# Mutating an antibody Fv against a Thiomonas H-NS-like protein

Target sequence: MSSYVDLMKQIADLQAQADAMAREEKAAAVLRVKDIMREYGLTLSDLGGMSHASSSRKGVAVPPKYRHPASGALWSGRGQKPRWLREEIAQGRTADEFLIDRVS

Starting Fv: VH: EVQLVESGGDLVKPGGSLKLSCAASRFTFSTYIMSWVRQTPDKRLEWVATIDQDGDDQYYPDSVKGRFTISRDNAKNTLYLQMSSLRSEDTAMYYCARLEESALMYWGQGTSVTVSS VL: DVVMTQTPLSLPVSLGDQASISCRSSQSLLHSNGYNQLHWYLQKPGQSPKVLMYKASIRASGVSDRFSGSGSGTDFTLKISRVEAEDLGVYFCSQSLKLPRTFGAGTKLELK

Modelled complex:
């Protein structure tokens, strides 16, 4: 009983830590994106975003990360793998093969 | 230098169950797609199962779907094949393999499964 | 399923001969990545299969340049320029374009 309660508290504490780290990383990433936009004179329209102006800071669109060359289907890299990618993986090809060109 | 070692093959009766293991070493197991392939007594090769790198997705041919379960424990560098409802046609040498470039680039030495009355 | 047909099933040779093994698939193996998803494996007596060629024409690490693979689409050939004793065994072709992954029946390369 006390061991179970102690374990549940540890889980909650670790979840809170993970959430805080995620918020910090996101905030740092937003600042870096703003710096790049300022440096090159980029606007939200240059990025293809359709965010409402009064709430644009909340809803940055996630660009696609992967593309299926045969079908043109796209995937952001978030959430469940699409069926086309699962089929490729089943055949021994990895997600890295389908990365959209990286800016290095 | 890649090493794959299968174990757990045995003689079982039809309808029985068996769990095979494949111990992986000398490579980063968690970054590779893994498969089981079997060779029947007539020497034909047949794909049995594939599992992705993190173990979230598993793939099977119709011949074993619903009876066999592929799994992996990346902390233990081990691939598994749980076989149930075994039939005589499941008699084979079972190989663990690492997939690269869609090819079965590395194979273990195999473990023998015999399903007989 | 994609059917893989190998010919011949048995290929008797003398050492030093050139050997040629054919593999046909029931449908094209060309992937949108530009590579044919066709692979060759050699199984020597008493051993597990080992990769020999992948994507039709690329030799696996450590494989002699006496081996070459060619073909595209549905027709593929493996050639051995000068057969050595270590080349004896059973050669399998396999496709990885469509599930289920399928194999040819094998070609046994053996001494006359």

The target was a Thiomonas protein containing an H-NS-like C-terminal domain. All structures and binding outcomes here were predicted, not measured. Numbering is sequential along each chain; H: and L: mark the binder's heavy and light chains, and target residues have no prefix.

The site centred on the G92–R93–T94 loop between two helical stretches, R86–Q91 and A95–F98, with loop residues P69, A70 and K81 nearby. Each trial was built on and compared with the best design so far, called the reference.

## Trial 1: H:I33→W + H:D52→F + H:D54→Y + L:S32→P

With these four mutations, the binder was predicted to hold the target far less firmly. H:I33 had rested against I89 and G92, H:D52 had formed a salt bridge with K81, H:D54 had grazed that lysine, and L:S32 had touched A70. The variant could not be placed reliably. Replacing acids with aromatics beside K81 may have hurt, but no mutation was isolated.

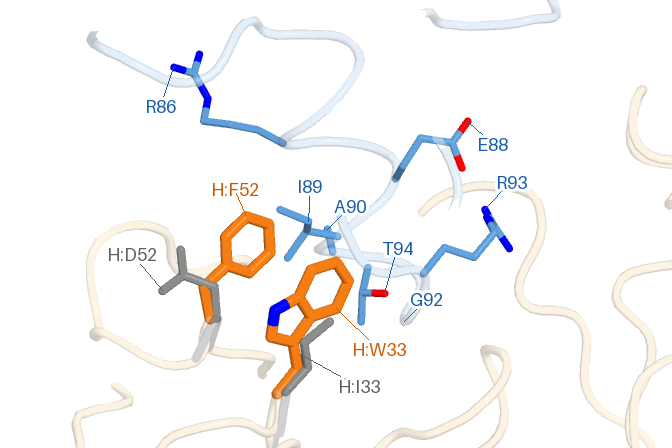
H:I33→W + H:D52→F overlaid on the earlier pose near I89 and G92, with old side chains gray, new ones orange and target residues blue. Throughout, dashed lines are the polar contacts of just the one model drawn; the text goes by what most predictions agree on, which may be fewer bonds.

## Trial 2: L:R101→W

The predicted verdict on L:R101→W was sharply reduced binding. The arginine had hydrogen-bonded to the Q91 backbone. No dependable pose emerged, but a rigid indole probably could not reproduce the reach and fit of that flexible donor.

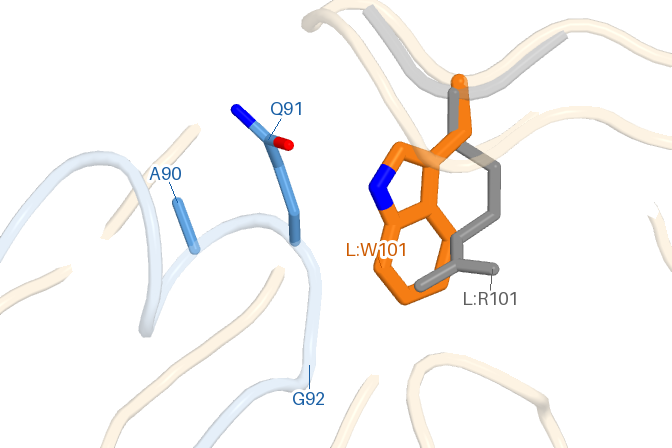
L:R101→W overlaid on the earlier pose beside A90, Q91 and G92.

## Trial 3: H:I33→F + H:Y59→F

In predicted binding, this pair was neither a gain nor a loss, and the starting design remained the reference. In a shifted pose, H:F33 kept I89 and exchanged G92 for T94 and A95. H:F59 lay against I89 and A90, without the tyrosine's hydrogen bond to the R86 backbone. H:E101 gained a backbone hydrogen bond to D96 but brought its negative charge close to that acid, possibly cancelling a benefit.

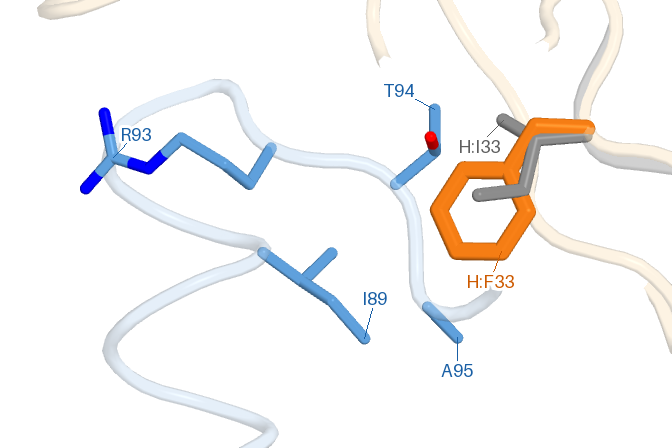
H:I33→F near I89, T94 and A95, with the old binder overlaid on the new pose.

## Trial 4: H:Y59→G + L:S32→D

With these mutations, the modelled binder held the target less firmly. Glycine removed the side chain that had covered R86 and A90, while aspartate put a charge where serine had met the nonpolar A70. Either could have been costly, and the pose was too uncertain to say which.

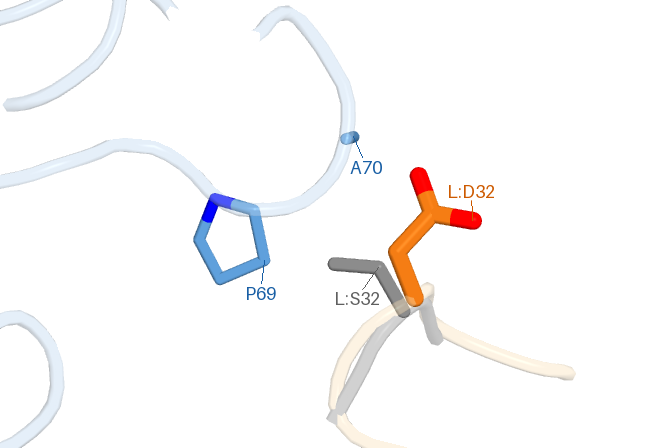
L:S32→D overlaid on the earlier pose beside P69 and A70.

## Trial 5: H:Y59→F + H:E101→N + L:Q37→Y + L:L99→T

The computed verdict on this set was improved binding, and it became the reference. H:F59 lost the bond to the R86 backbone but added I89 to its contacts with R86 and A90. L:T99 replaced leucine's packing against A90 and Q91 with a hydrogen bond to Q91, a suitable partner for a hydroxyl. L:Y37 lay against R93 without glutamine's hydrogen bond, and H:N101, like the glutamate, only brushed G92.

Elsewhere, hydrogen bonds formed from L:S32 to A70 and L:L97 to R93, while those from L:H31 to R93 and L:N33 to E97 disappeared. No single mutation could be credited.

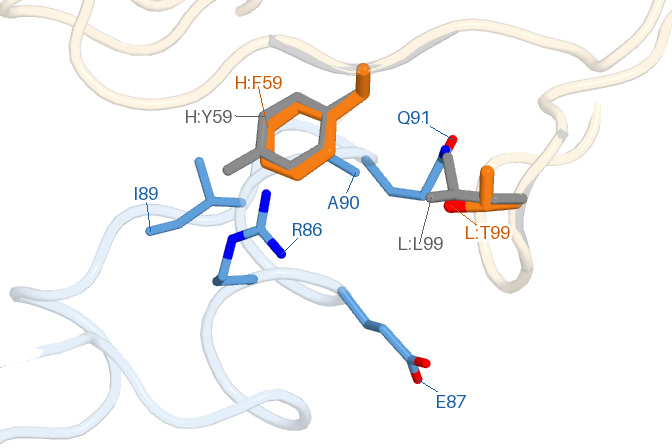
H:Y59→F + L:L99→T near R86, I89, A90 and Q91, with the old binder overlaid on the new pose.

## Trial 6: H:I33→F

In predicted binding, H:I33→F was an improvement over the reference and was carried forward. The ring again reached I89, T94 and A95 as the pose shifted. H:L99 moved from G92 to T94, H:F59 left R86, and H:N101 hydrogen-bonded to R102 and, through its backbone, to D96.

The same phenylalanine had brought no net gain in trial 3. A neutral residue facing D96 plausibly made the difference, although the light chain also differed by two mutations.

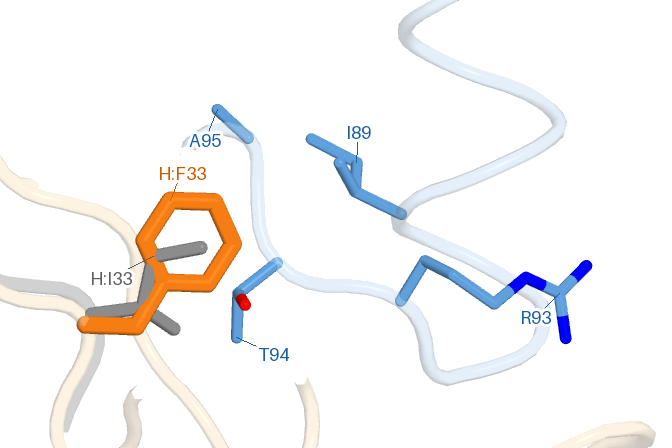
H:I33→F beside I89, R93, T94 and A95, with the old binder overlaid on the new pose.

## Trial 7: H:T28→I + H:F33→L

With this pair, the binder was expected to hold the target much less firmly. H:L33 fell back to I89 and G92, H:L99 lost T94, and H:N101 lost its bonds to D96 and R102. Neither residue at H:28 made steady contact, so the missing aromatic ring was the likelier cause.

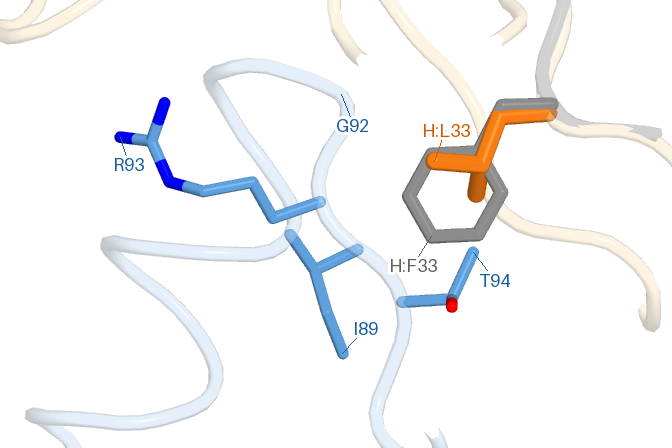
H:F33→L near I89 and G92, with the old binder overlaid on the new pose.

## Trial 8: H:Y32→L + H:E100→M + H:S102→Y + L:T99→H

The predicted verdict on these mutations was greatly reduced binding, with no trustworthy pose. H:S102 had sat against R93 and hydrogen-bonded to T94 and E97, while L:T99 had bonded to Q91. Rings may have crowded these small polar positions. H:Y32 had made no lasting contact, and H:E100 had only skimmed T94 and D96.

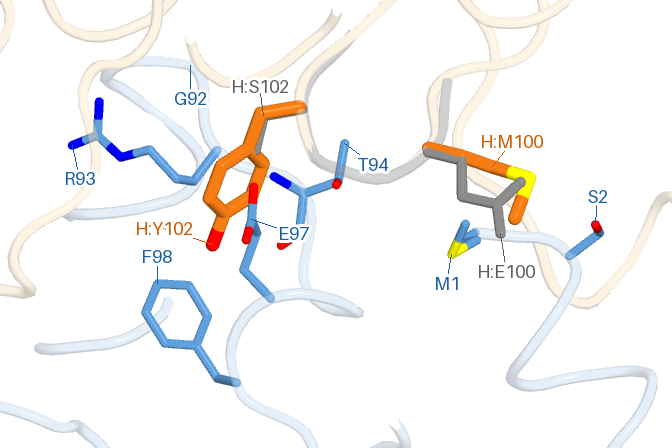
H:S102→Y + H:E100→M overlaid on the earlier pose near R93, T94 and E97.

## Trial 9: H:L99→F + H:S102→D

In computed binding, this pair was a large step backward, and the variant's placement was unresolved. Phenylalanine added bulk where leucine had met T94. Aspartate replaced the serine that had bonded to T94 and E97, and might have repelled that glutamate.

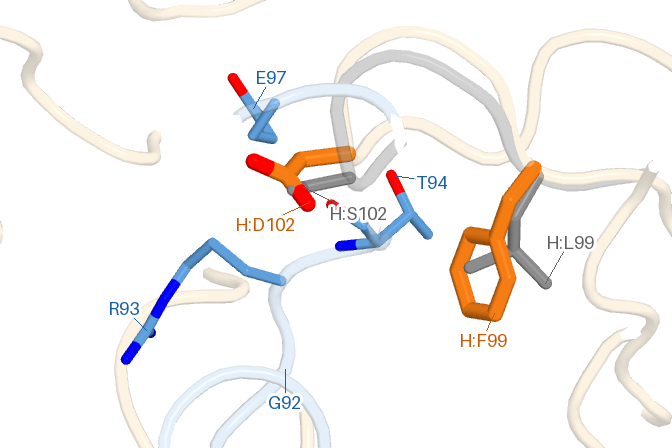
H:S102→D + H:L99→F overlaid on the earlier pose beside T94 and E97.

## Trial 10: H:F59→L + H:N101→G + L:Y37→L + L:L97→E

With this set, the modelled binder held the target far less firmly. In a shifted pose, H:L59 kept A90 but lost I89, H:G101 kept the backbone bond to D96 but lost R102, and L:L37 kept R93 but lost E97. L:E97 gained a salt bridge to R93, apparently too little to offset the trimmed side chains.

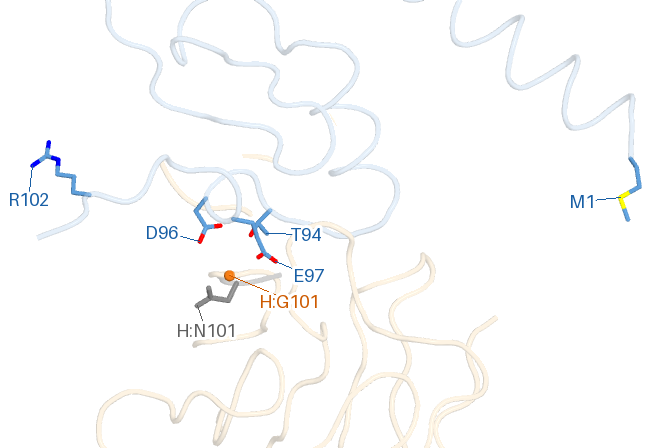
H:N101→G near D96, E97 and R102.

## Trial 11: H:T28→S + H:F33→M

The computed verdict on this pair was much weaker binding. Like leucine, methionine met I89 and G92 and missed T94 and A95, and the shifted pose again cost H:L99 and H:N101 their contacts. H:28 still had no steady partner. Hydrophobicity alone therefore seemed insufficient at H:33, where the ring's shape probably mattered.

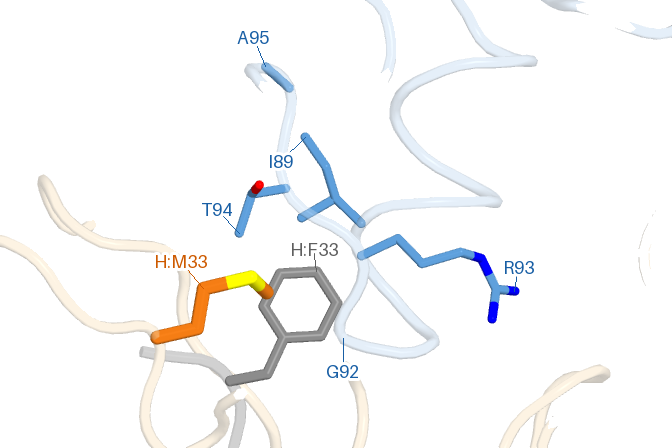
H:F33→M beside I89, G92, T94 and A95.

## Trial 12: H:D56→N + H:F59→G + L:H31→Y + L:K55→S

In predicted binding, this set fell far behind the reference and yielded no reliable pose. It removed the H:F59 ring from I89 and A90 and the L:K55 charge that had paired with E97. It also replaced L:H31, which had bonded to E88 and leaned on R93. Any of these could have mattered, whereas H:D56 had scarcely reached K81.

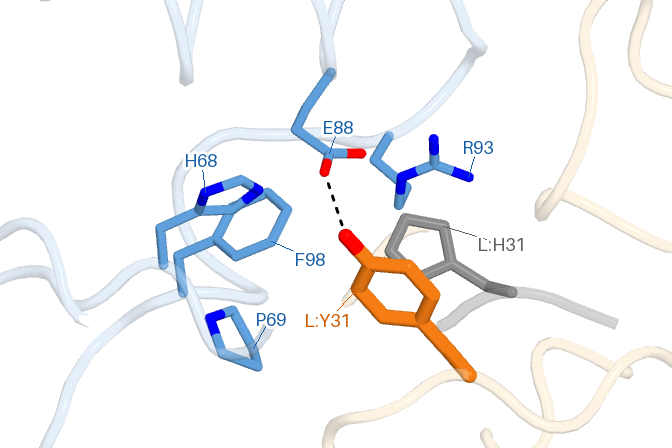
L:H31→Y among P69, E88, R93 and F98.

## Trial 13: H:L99→I + H:E100→R + L:Y37→F + L:K55→L

With these mutations, the binder was predicted to hold the target much more loosely. The light-chain changes removed the hydroxyl and the positive charge that had engaged E97. The heavy-chain changes reshaped the side chain against T94 and reversed a charge at the edge of D96. Leaving E97 short of partners was a plausible cause, but no credible pose was available to check it.

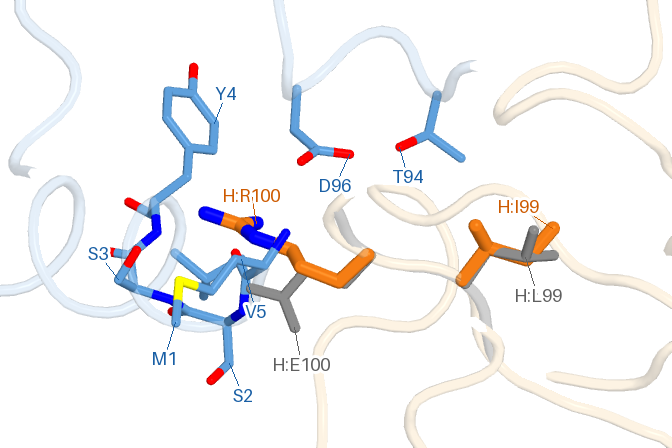
H:E100→R + H:L99→I overlaid on the earlier pose near T94, D96 and the target's N-terminal residues.

## Trial 14: H:D56→T + L:N33→S

The predicted verdict on this pair was improved binding, making it the new reference. H:T56 remained marginal to K81, and L:S33 touched P69 as asparagine had. The pose shifted, settling H:S102 against E97 and L:H31 against E88, and separating the like charges of L:K55 and R102. These indirect changes may have helped; the mutated residues' own contacts did not explain the gain.

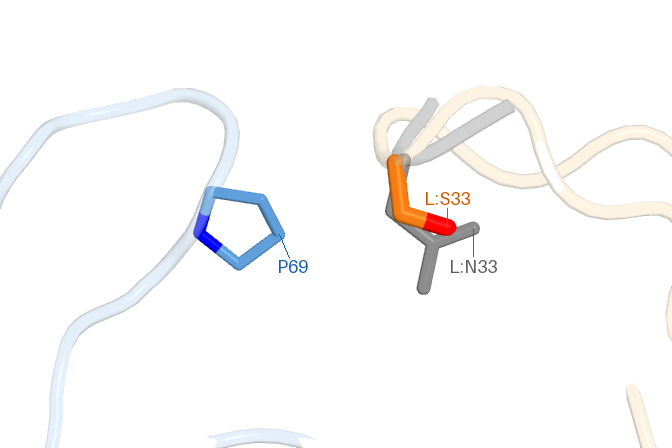
L:N33→S beside P69.

## Trial 15: H:D57→A + H:L99→Y + H:E100→I + L:S33→V

In computed binding, this set was a step backward and was not kept. Alanine lost H:D57's salt bridges to K81 and R86 and its contact with I89. H:Y99 still met T94, L:V33 still met P69, and H:I100 stayed peripheral. The lost bridges were the likeliest cost, despite a shifted pose that brought L:K98 to Q91 and L:R101 against G92.

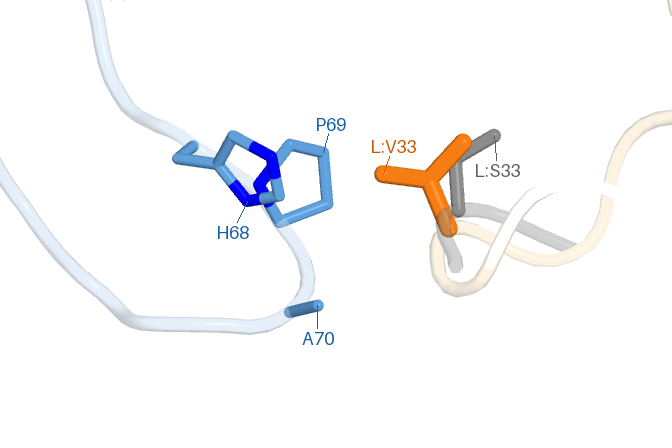
L:S33→V near H68, P69 and A70, with the old binder overlaid on the new pose.

## The final design and what the target favored

The best design came from trial 14: VH: EVQLVESGGDLVKPGGSLKLSCAASRFTFSTYFMSWVRQTPDKRLEWVATIDQDGTDQFYPDSVKGRFTISRDNAKNTLYLQMSSLRSEDTAMYYCARLENSALMYWGQGTSVTVSS VL: DVVMTQTPLSLPVSLGDQASISCRSSQSLLHSSGYNYLHWYLQKPGQSPKVLMYKASIRASGVSDRFSGSGSGTDFTLKISRVEAEDLGVYFCSQSLKTPRTFGAGTKLELK

It carried H:I33→F + H:D56→T + H:Y59→F + H:E101→N + L:N33→S + L:Q37→Y + L:L99→T. Its predicted binding was far better than the starting design's, with moderate confidence in the interface.

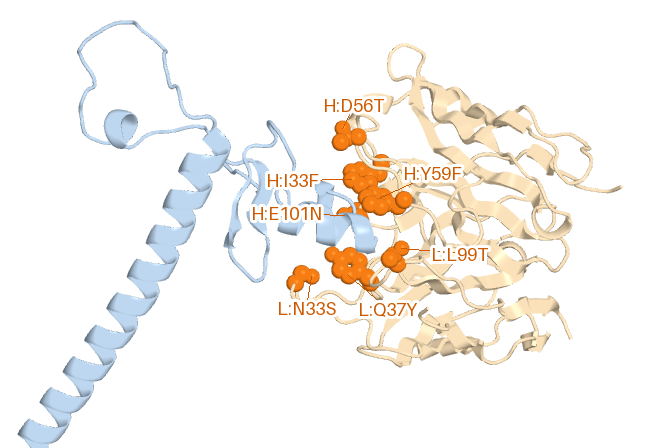
The final complex, with the target pale blue, the binder pale orange and side chains that differ from the start as orange spheres.

The predictions favored phenylalanines at H:33 and H:59 over I89 and its neighbours, together with a neutral amide at H:101 near D96. Around R93 and E97, they favored a small hydroxyl at H:102, tyrosine at L:37 and lysine at L:55. Leucine at H:99 covered T94, threonine at L:99 and arginine at L:101 bonded to Q91 and G92, histidine at L:31 engaged E88, and acids at H:52 and H:57 matched the basic K81–R86 patch.

They disfavored aliphatic side chains at H:33, tryptophan at L:101, a smaller residue at H:59, bulk or negative charge at H:102, and removal of the salt bridges to K81 or E97. Only H:I33→F and L:R101→W were tried alone, so the other preferences remained inferences from combined mutations.